# Tuning a nanobody against a rhodanese-related sulfurtransferase

The target is a rhodanese-related sulfurtransferase from Actinomycetes, possibly one domain of a larger protein. The site centres on a short helix with exposed greasy and charged side chains, flanked by loops.

Target sequence: MSDELPTIGRDELSDDAVILDVRADDQWSAGHAPGAVHIPFERLQARLIDLPTTPGPLPVTCGGGTKAGRAVAILRENGVDAVEIKGGMRGWKADGRPLVS

Starting nanobody: EVKLVESGGGLVQPGGSLRLSCAASGRIDDSYRVGWYRQTPGKQRDLVAGILDGGLLVYGDSVKGRFTISRDNTKNTVYLQMNSLKPEDTAVYYCAAIYHYPGSPGPTDYWGQGTQVTVSS

Co-folded model of the target and the binder:
């Protein structure tokens, strides 16, 4: 995996920004960003038509591991402009940002 | 609202070809994402091919290079050309049209009733 994949800082996103959350169902249900759309990582290729629409690159989050970067690679390979949200949902929570369920 | 009707399914030998058509009752222009899904019993529907925003074409990994999606907005029709068919392509194929508002968390989805494709020797 290239370490040149694009990222975006959490401070560049509003609390209700439209983002893609690729975490497992249980992590999503336990709390997610208010503007997030959920497609579990393992279903991403099969649900590309369900991607949210954003004016710029689609911001992608996971729990804080490697899934978001891997998801961005898949999306870009399919021609979808996407960026990884640095620090993931762990960072979002540490920042004290809103969560919904 | 939009109603979708699939046609062109049937029984075909391995290595054969089929062309599926999806006629829409309402106008589906470039503001709609369109696609084909397939489903085997007991499994979720998987994207086979789609035309996303800006005309971006996407395909499922198992059909890439063998299937081609296209649309004809003047005929209000979406097509799926299926070549080099294999037994594992056997499924019910569904046409879908998806209207996304920019910034909306939820799409409006329209689905056809499905057409059976069976690939068997």
């Amino acid at each position: 995996m290239s370490d040149e994949l694009p990222t975006i800082g959490r401070d560049e996103l509003s609390d209700d920004a439209v983002i893609l959350d690729v975490r497992a169902d249980d992590q999503w249900s336990a709390g997610h960003a208010p503007g997030a759309v959920h497609i579990p990582f393992e279903r991403l290729q099969a649900r590309l038509i369900d991607l949210p629409t954003t004016p710029g690159p689609l911001p992608v989050t996971c729990g804080g591991g490697t899934k978001a970067g891997r998801a961005v690679a898949i999306l870009r390979e399919n021609g979808v402009d996407a960026v990884e949200i640095k620090g993931g949902m762990r960072g979002w929570k540490a920042d004290g940002r809103p969560l919904v369920s | 609202e939009v109603k979708l009707v699939e046609s062109g399914g049937g029984l075909v030998q391995p290595g054969g070809s089929l062309r599926l058509s999806c006629a829409a009752s309402g106008r589906i222009d470039d503001s709609y994402r369109v696609g084909w899904y397939r489903q085997t019993p007991g499994k979720q529907r998987d994207l086979v091919a789609g035309i996303l925003d800006g005309g971006l074409l996407v395909y499922g990994d198992s059909v890439k290079g063998r299937f081609t999606i296209s649309r004809d907005n003047t005929k209000n029709t979406v097509y799926l050309q299926m070549n080099s068919l294999k037994p594992e392509d056997t499924a019910v194929y569904y046409c879908a049209a998806i209207y996304h508002y920019p910034g909306s968390p939820g799409p409006t989805d329209y689905w056809g009733q499905g057409t059976q494709v069976t690939v068997s020797s």

Numbering runs sequentially along each chain, not by an antibody scheme. Every structure and outcome here is a computational prediction, not a measurement.

At the start, binder framework residues 44 to 47 lie against the helix, and the target's Ile49 is surrounded by the binder's Arg33, Tyr37, Leu47, Leu52 and Ile98. All mutations are in the binder, whose variable loops are called CDR1, CDR2 and CDR3. Each variant is compared with the parent sequence, meaning the best design so far.

## 1. I98Y

Rank I98Y against the parent sequence: which binds more strongly?

Result: Neither; they look equivalent in the prediction.

In CDR3, Ile98 rests against the target's Ile49. Tyrosine keeps that contact and adds a hydrogen bond to the target's Asp50, which may only repay the cost of drawing polar groups out of water. Ile98 stays.

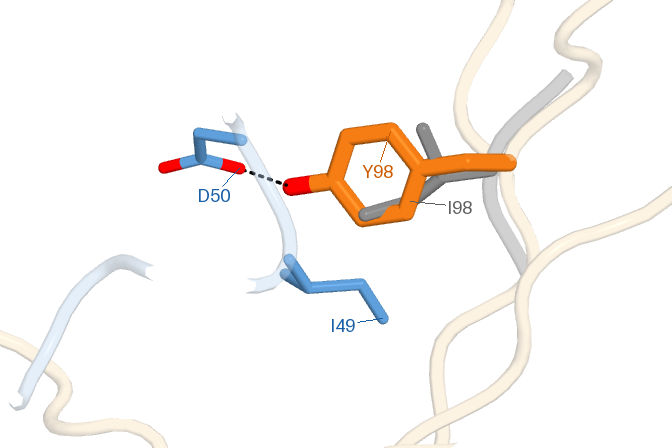
I98Y beside target Ile49 and Asp50, with the old side chain gray, the new one orange and target residues blue. The close-ups each come from a single predicted structure, whose polar contacts are dashed; the text follows the consensus of the predictions, so the two can differ.

## 2. V58S

Does V58S weaken binding?

Result: Yes, predicted binding falls sharply.

Val58 in CDR2 sits against the target's Leu48, and with serine the complex can no longer be modelled reliably. A small polar side chain is probably a poor partner for leucine. Val58 stays.

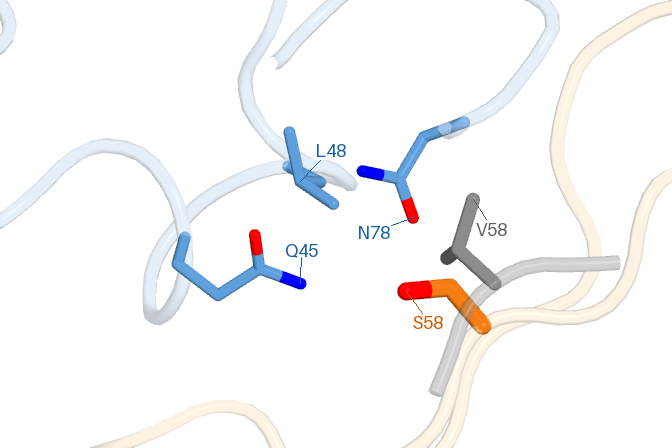
V58S with target Gln45, Leu48 and Asn78.

## 3. I98V

Would I98V improve, impair or maintain binding?

Result: It is predicted to improve it.

Valine is one carbon smaller than isoleucine but still reaches the target's Ile49. The contact is the same, so it does not explain the gain. I98V enters the parent sequence.

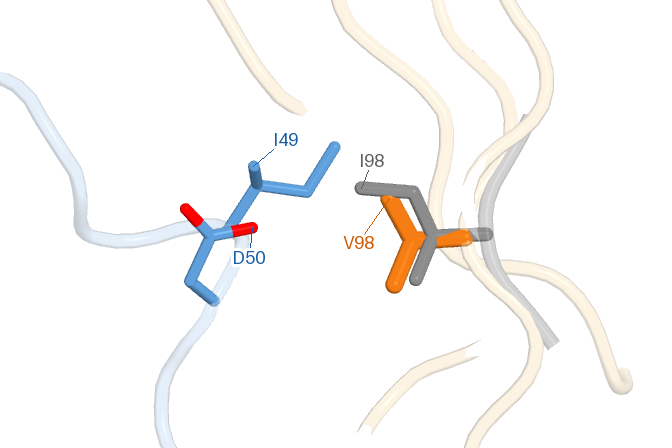
I98V with target Ile49 and Asp50.

## 4. R33H and D53N

Which binds more strongly, the variant with R33H and D53N or the parent sequence?

Result: The variant is predicted to be stronger.

In CDR1, Arg33 hydrogen-bonds to the target's Thr53 and the backbone of its Ile49 and Leu51. His33 keeps only the Leu51 bond and still leans on Ile49. In CDR2, Asp53 also bonds to target Thr53, which Asn53 merely brushes.

Elsewhere, binder Tyr37 gains a hydrogen bond to target Asp50, binder Pro102 meets target Val18, and binder Asp109 no longer sits close to the like-charged Asp50. These changes may outweigh the lost bonds. Neither mutation can be credited alone, and both are kept.

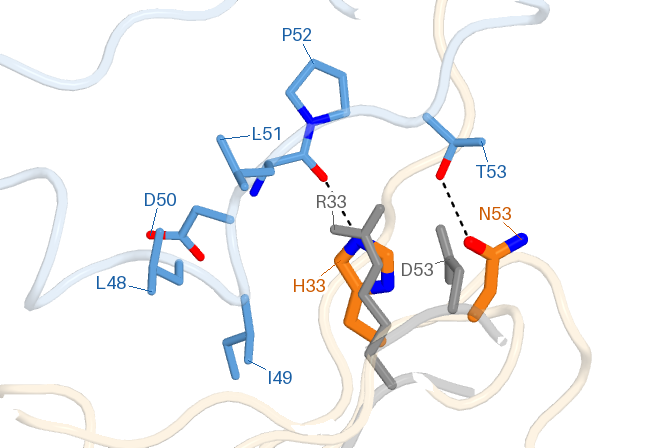
R33H and D53N with target residues Leu48 through Thr53.

## 5. V34L

Does V34L weaken binding?

Result: No, modelled binding looks unaffected.

Valine and leucine at this CDR1 position both only graze the target's Ile49, so the extra carbon seems to add nothing to the interface. Val34 stays.

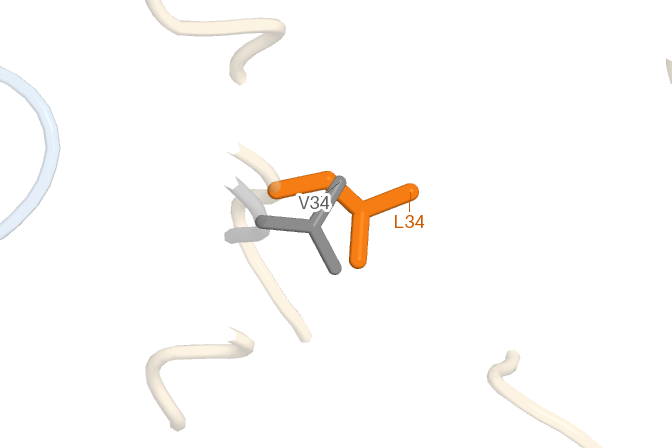
V34L, with no target residue near enough to draw.

## 6. L56D

Would L56D improve, impair or maintain binding?

Result: It is expected to maintain it.

Leu56 in CDR2 covers the target's Gly79 and Val80, while aspartate touches only Gly79. Binder Val58 gains contact with target Asn78, and binder Asp61 loses target Gln45. Position 56 may be exposed enough for a charge to stay hydrated. Leu56 is retained.

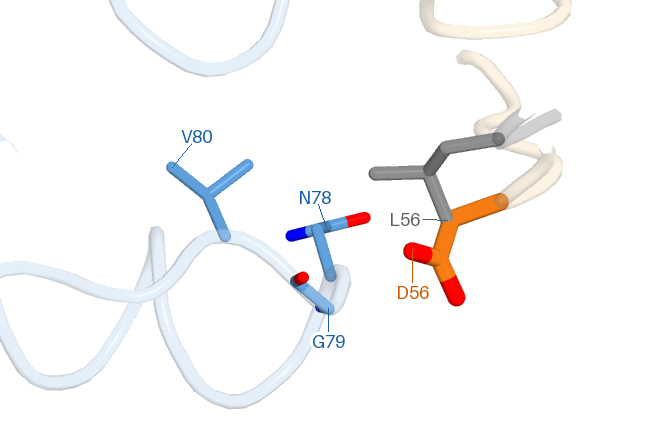
L56D with target Asn78, Gly79 and Val80.

## 7. N53D and V58S

Rank N53D with V58S against the parent sequence: which binds more strongly?

Result: The parent sequence, by a wide predicted margin.

Binder Asn53 skims target Thr53 and binder Val58 meets target Leu48, but the variant finds no dependable placement. V58S was damaging alone in an earlier background, making it the likelier cause. Neither mutation is kept.

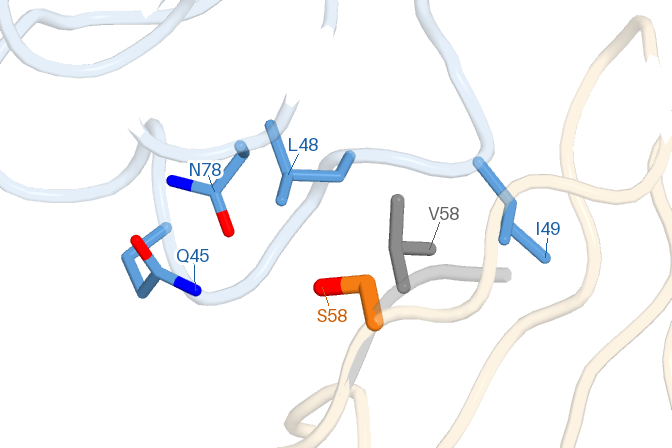
V58S with target Gln45, Leu48, Ile49 and Asn78.

## 8. H33R, N53D, V98T and G106P

Do H33R, N53D, V98T and G106P together weaken binding?

Result: Yes, the computed loss is large.

Binder Arg33 and Asp53 recover their original hydrogen bonds. However, binder Thr98 loses valine's hold on target Ile49, and binder Pro102 leaves target Val18. Position 106 makes no lasting contact either way.

Threonine resembles valine with a hydroxyl replacing a methyl, which plausibly spoils the greasy surface around Ile49, though the four effects cannot be separated. All are discarded.

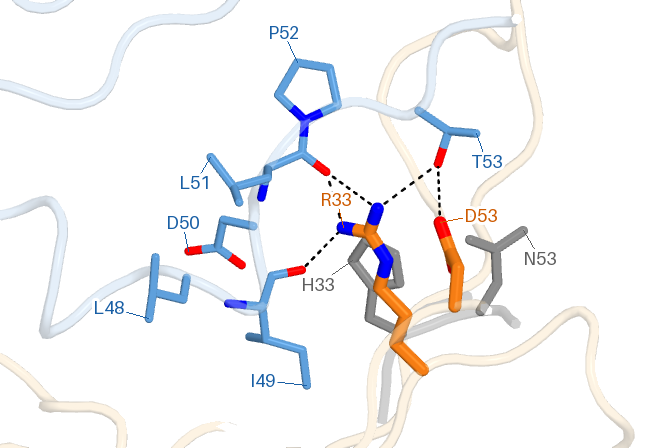
H33R and N53D with target residues Leu48 through Thr53.

## 9. V58L and H100L

Would V58L with H100L improve, impair or maintain binding?

Result: The pair is predicted to impair it severely.

In the parent sequence, Val58 touches target Leu48, and His100 in CDR3 hydrogen-bonds to target Thr53, including backbone to backbone. The variant has no trustworthy bound arrangement. Leucine could be the wrong shape at 58, remove a useful polar group at 100, or both. Neither is adopted.

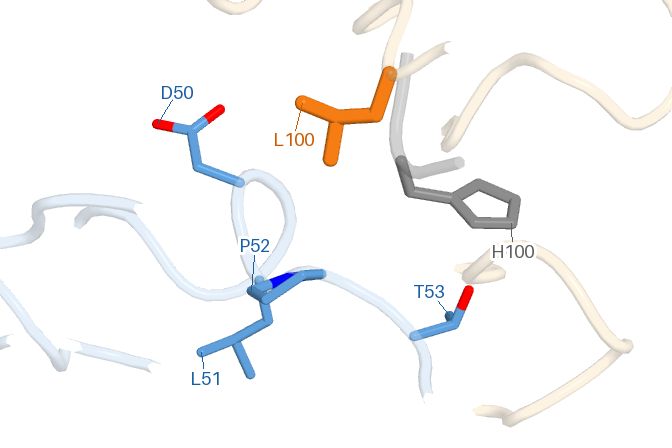
H100L with target Asp50, Leu51, Pro52 and Thr53.

## 10. G35L

Which binds more strongly, the G35L variant or the parent sequence?

Result: The parent sequence is predicted to be far stronger.

Binder Gly35 lies just within reach of target Ile49. Leucine might seem a way to add packing, yet no convincing complex emerges. Glycine's lack of a side chain probably leaves the room that Ile49 needs. Gly35 stays.

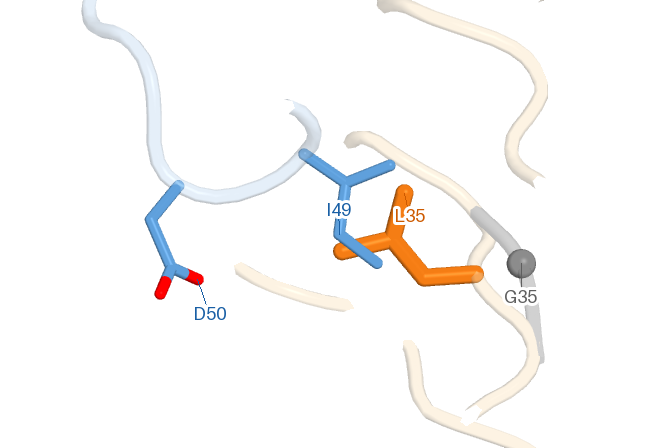
G35L laid onto the earlier design's pose, with target Ile49 and Asp50.

## 11. V98I

Does V98I weaken binding?

Result: No, it strengthens predicted binding.

Both side chains touch target Ile49, so again the contacts offer no explanation. This reverses the third variant, but the binder now carries His33 and Asn53. Since positions 33 and 98 both meet Ile49, the preferred size at one may depend on the other. Ile98 returns to the parent sequence.

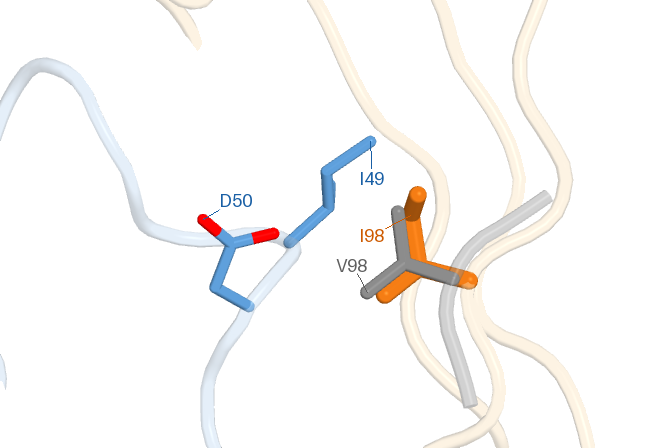
V98I with target Ile49 and Asp50.

## 12. H33I

Would H33I improve, impair or maintain binding?

Result: It is expected to impair it greatly.

Binder His33 both presses on target Ile49 and hydrogen-bonds to the backbone of target Leu51. An isoleucine side chain cannot make that bond, and the variant's placement becomes uncertain. Greasiness alone appears insufficient here, and His33 stays.

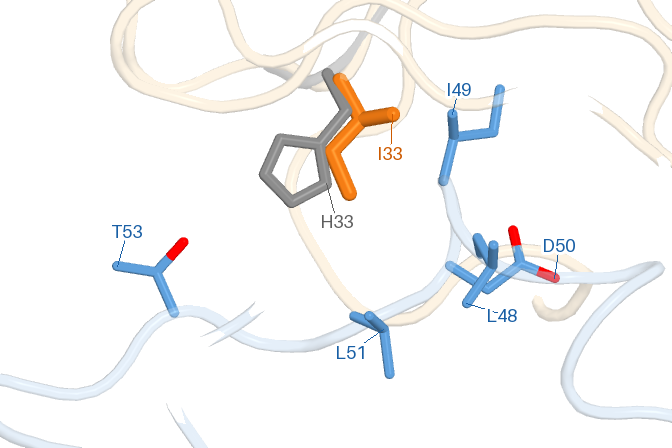
H33I laid onto the earlier design's pose, with target Leu48, Ile49, Asp50, Leu51 and Thr53.

## 13. G50L, V58N, I98P and P102R

Rank the variant with G50L, V58N, I98P and P102R against the parent sequence: which binds more strongly?

Result: The prediction heavily favors the parent sequence.

There, binder Gly50 borders target Ile49, binder Val58 and Ile98 meet target Leu48 and Ile49 respectively, and binder Pro102 nestles among target Val18, Val37 and Pro52. The variant yields no reliable complex. Crowding at 50, polarity at 58, a constrained backbone at 98 and charge at 102 are all possible causes. None of the mutations is kept.

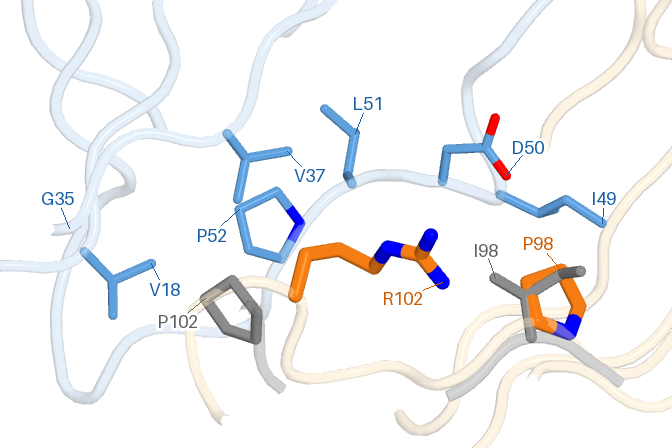
P102R and I98P laid onto the earlier design's pose, with target residues including Val18, Val37, Ile49 and Pro52.

## 14. H33R and V34A

Do H33R and V34A weaken binding?

Result: Yes, modelled binding drops steeply.

Binder His33 engages target Ile49 and Leu51, while binder Val34 hardly reaches Ile49. The variant cannot be placed with confidence. Arginine fitted in the starting design, so the trouble may lie in its new surroundings or in alanine giving CDR1 less support. Both mutations are dropped.

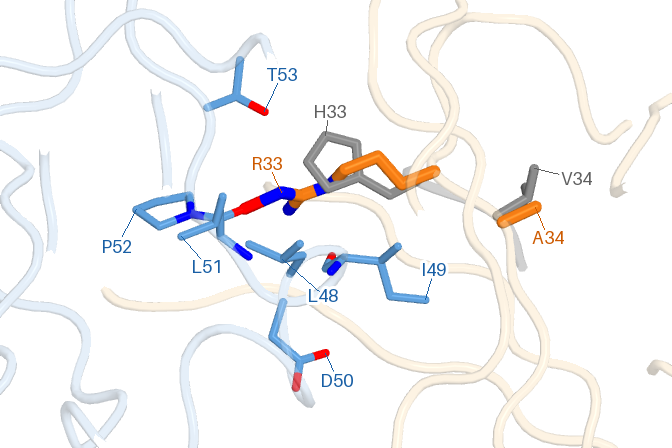
H33R and V34A with target residues Leu48 through Thr53.

## 15. L57I, Y59F, G106D and P107S

Would L57I, Y59F, G106D and P107S together improve, impair or maintain binding?

Result: They are predicted to improve it.

In CDR2, Ile57 gives up leucine's faint contact with target Asn78. Phe59 keeps tyrosine's hydrogen bond to target Gln45, which uses the binder's backbone and needs no hydroxyl. CDR3 positions 106 and 107 have no persistent target contact before or after.

Nearby, binder Pro105 settles onto target Gly35, and binder His100 loses its backbone bond with target Thr53. This suggests an indirect gain through a reshaped CDR3, though no single mutation is isolated. All four join the parent sequence.

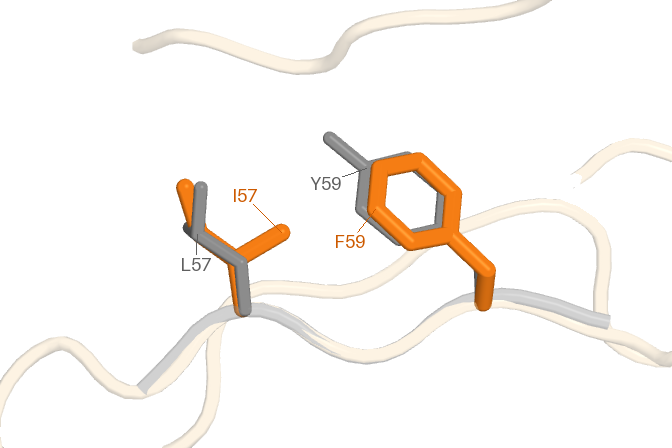
Y59F and L57I, with no target residue near enough to draw.

## 16. V58K

Which binds more strongly, the V58K variant or the parent sequence?

Result: The parent sequence is computed to be much stronger.

Lysine keeps valine's contact with target Leu48, reaches target Asn78 and hydrogen-bonds to its backbone. Meanwhile, binder His33 switches its bond from the target's Leu51 backbone to that of Ile49, binder Asn53 loses a hydrogen bond to target Thr53, and binder Leu56 leaves target Val80. Accommodating a long, charged side chain seems to unsettle the wider interface. Val58 stays.

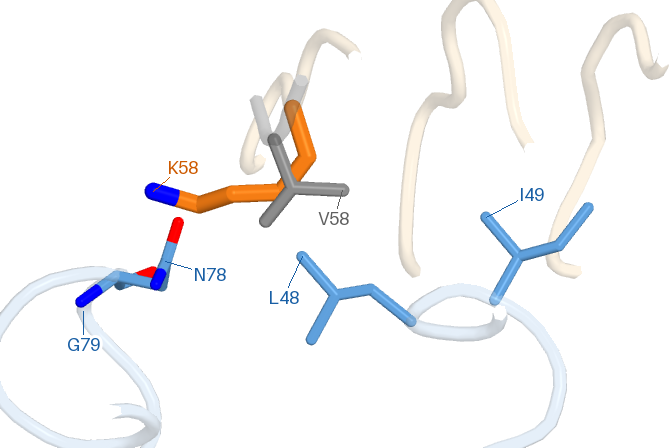
V58K with target Leu48, Ile49, Asn78 and Gly79.

## 17. V34L

Does V34L weaken binding in the current parent sequence?

Result: Yes, it is predicted to.

Either side chain only grazes target Ile49, but CDR3 contacts shift. Binder His100 loses its hydrogen bonds to the backbone of target Ile49 and Leu51 and its contact with target Asp50, while regaining the backbone bond with target Thr53. Binder Tyr101 and Pro102 pick up target Thr53 and Val18 respectively.

The exchange appears unfavorable, perhaps explaining why a previously neutral mutation carries a cost in this background. Val34 stays.

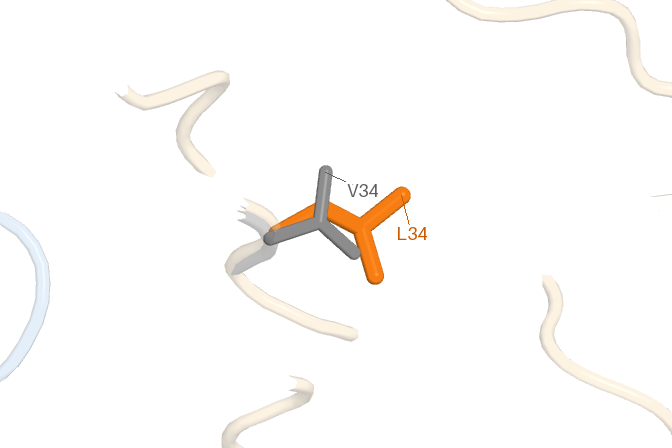
V34L, with no target residue within drawing range.

## The resulting design

The best design is variant 15, predicted to bind far better than the start. It carries R33H, D53N, L57I, Y59F, G106D and P107S.

Final sequence: EVKLVESGGGLVQPGGSLRLSCAASGRIDDSYHVGWYRQTPGKQRDLVAGILNGGLIVFGDSVKGRFTISRDNTKNTVYLQMNSLKPEDTAVYYCAAIYHYPGSPDSTDYWGQGTQVTVSS

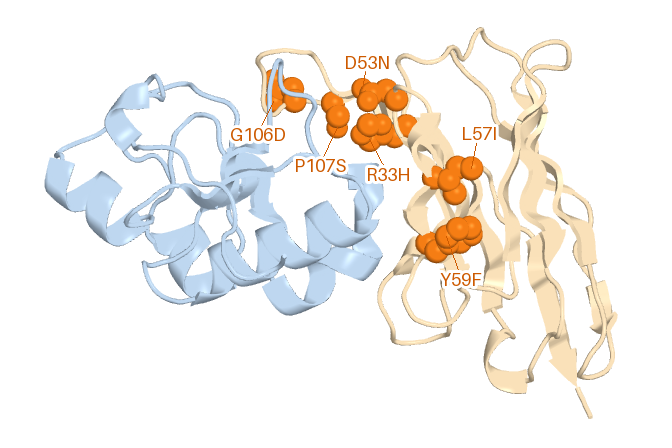
The final complex, with the target pale blue, the binder pale orange and side chains that differ from the start as orange spheres.

## What this target wants from a binder

The predictions favor a snug, largely nonpolar pocket for the target's Ile49, built from binder His33, Tyr37, Leu47, Leu52 and Ile98. Histidine suits position 33, apparently by combining packing with a bond to the target's backbone. Position 98 favors isoleucine or valine, depending on its neighbors. Against the target's Leu48, binder position 58 does best with compact, nonpolar valine.

Polar contacts surround this core. Binder Gln44, Arg45 and Asp46 hold target Arg43, with Asp46 forming a salt bridge, although these framework positions are untested. Binder Tyr37 bonds to target Asp50, binder Asn53 to target Thr53, and binder His100 to the backbone of target Ile49 and Leu51.

The predictions disfavor bulk at binder Gly35, polar or charged residues at 58, isoleucine at 33 and, in the final background, leucine at 34. They reward preserving the fit around the target's Leu48 and Ile49 more reliably than adding hydrogen bonds.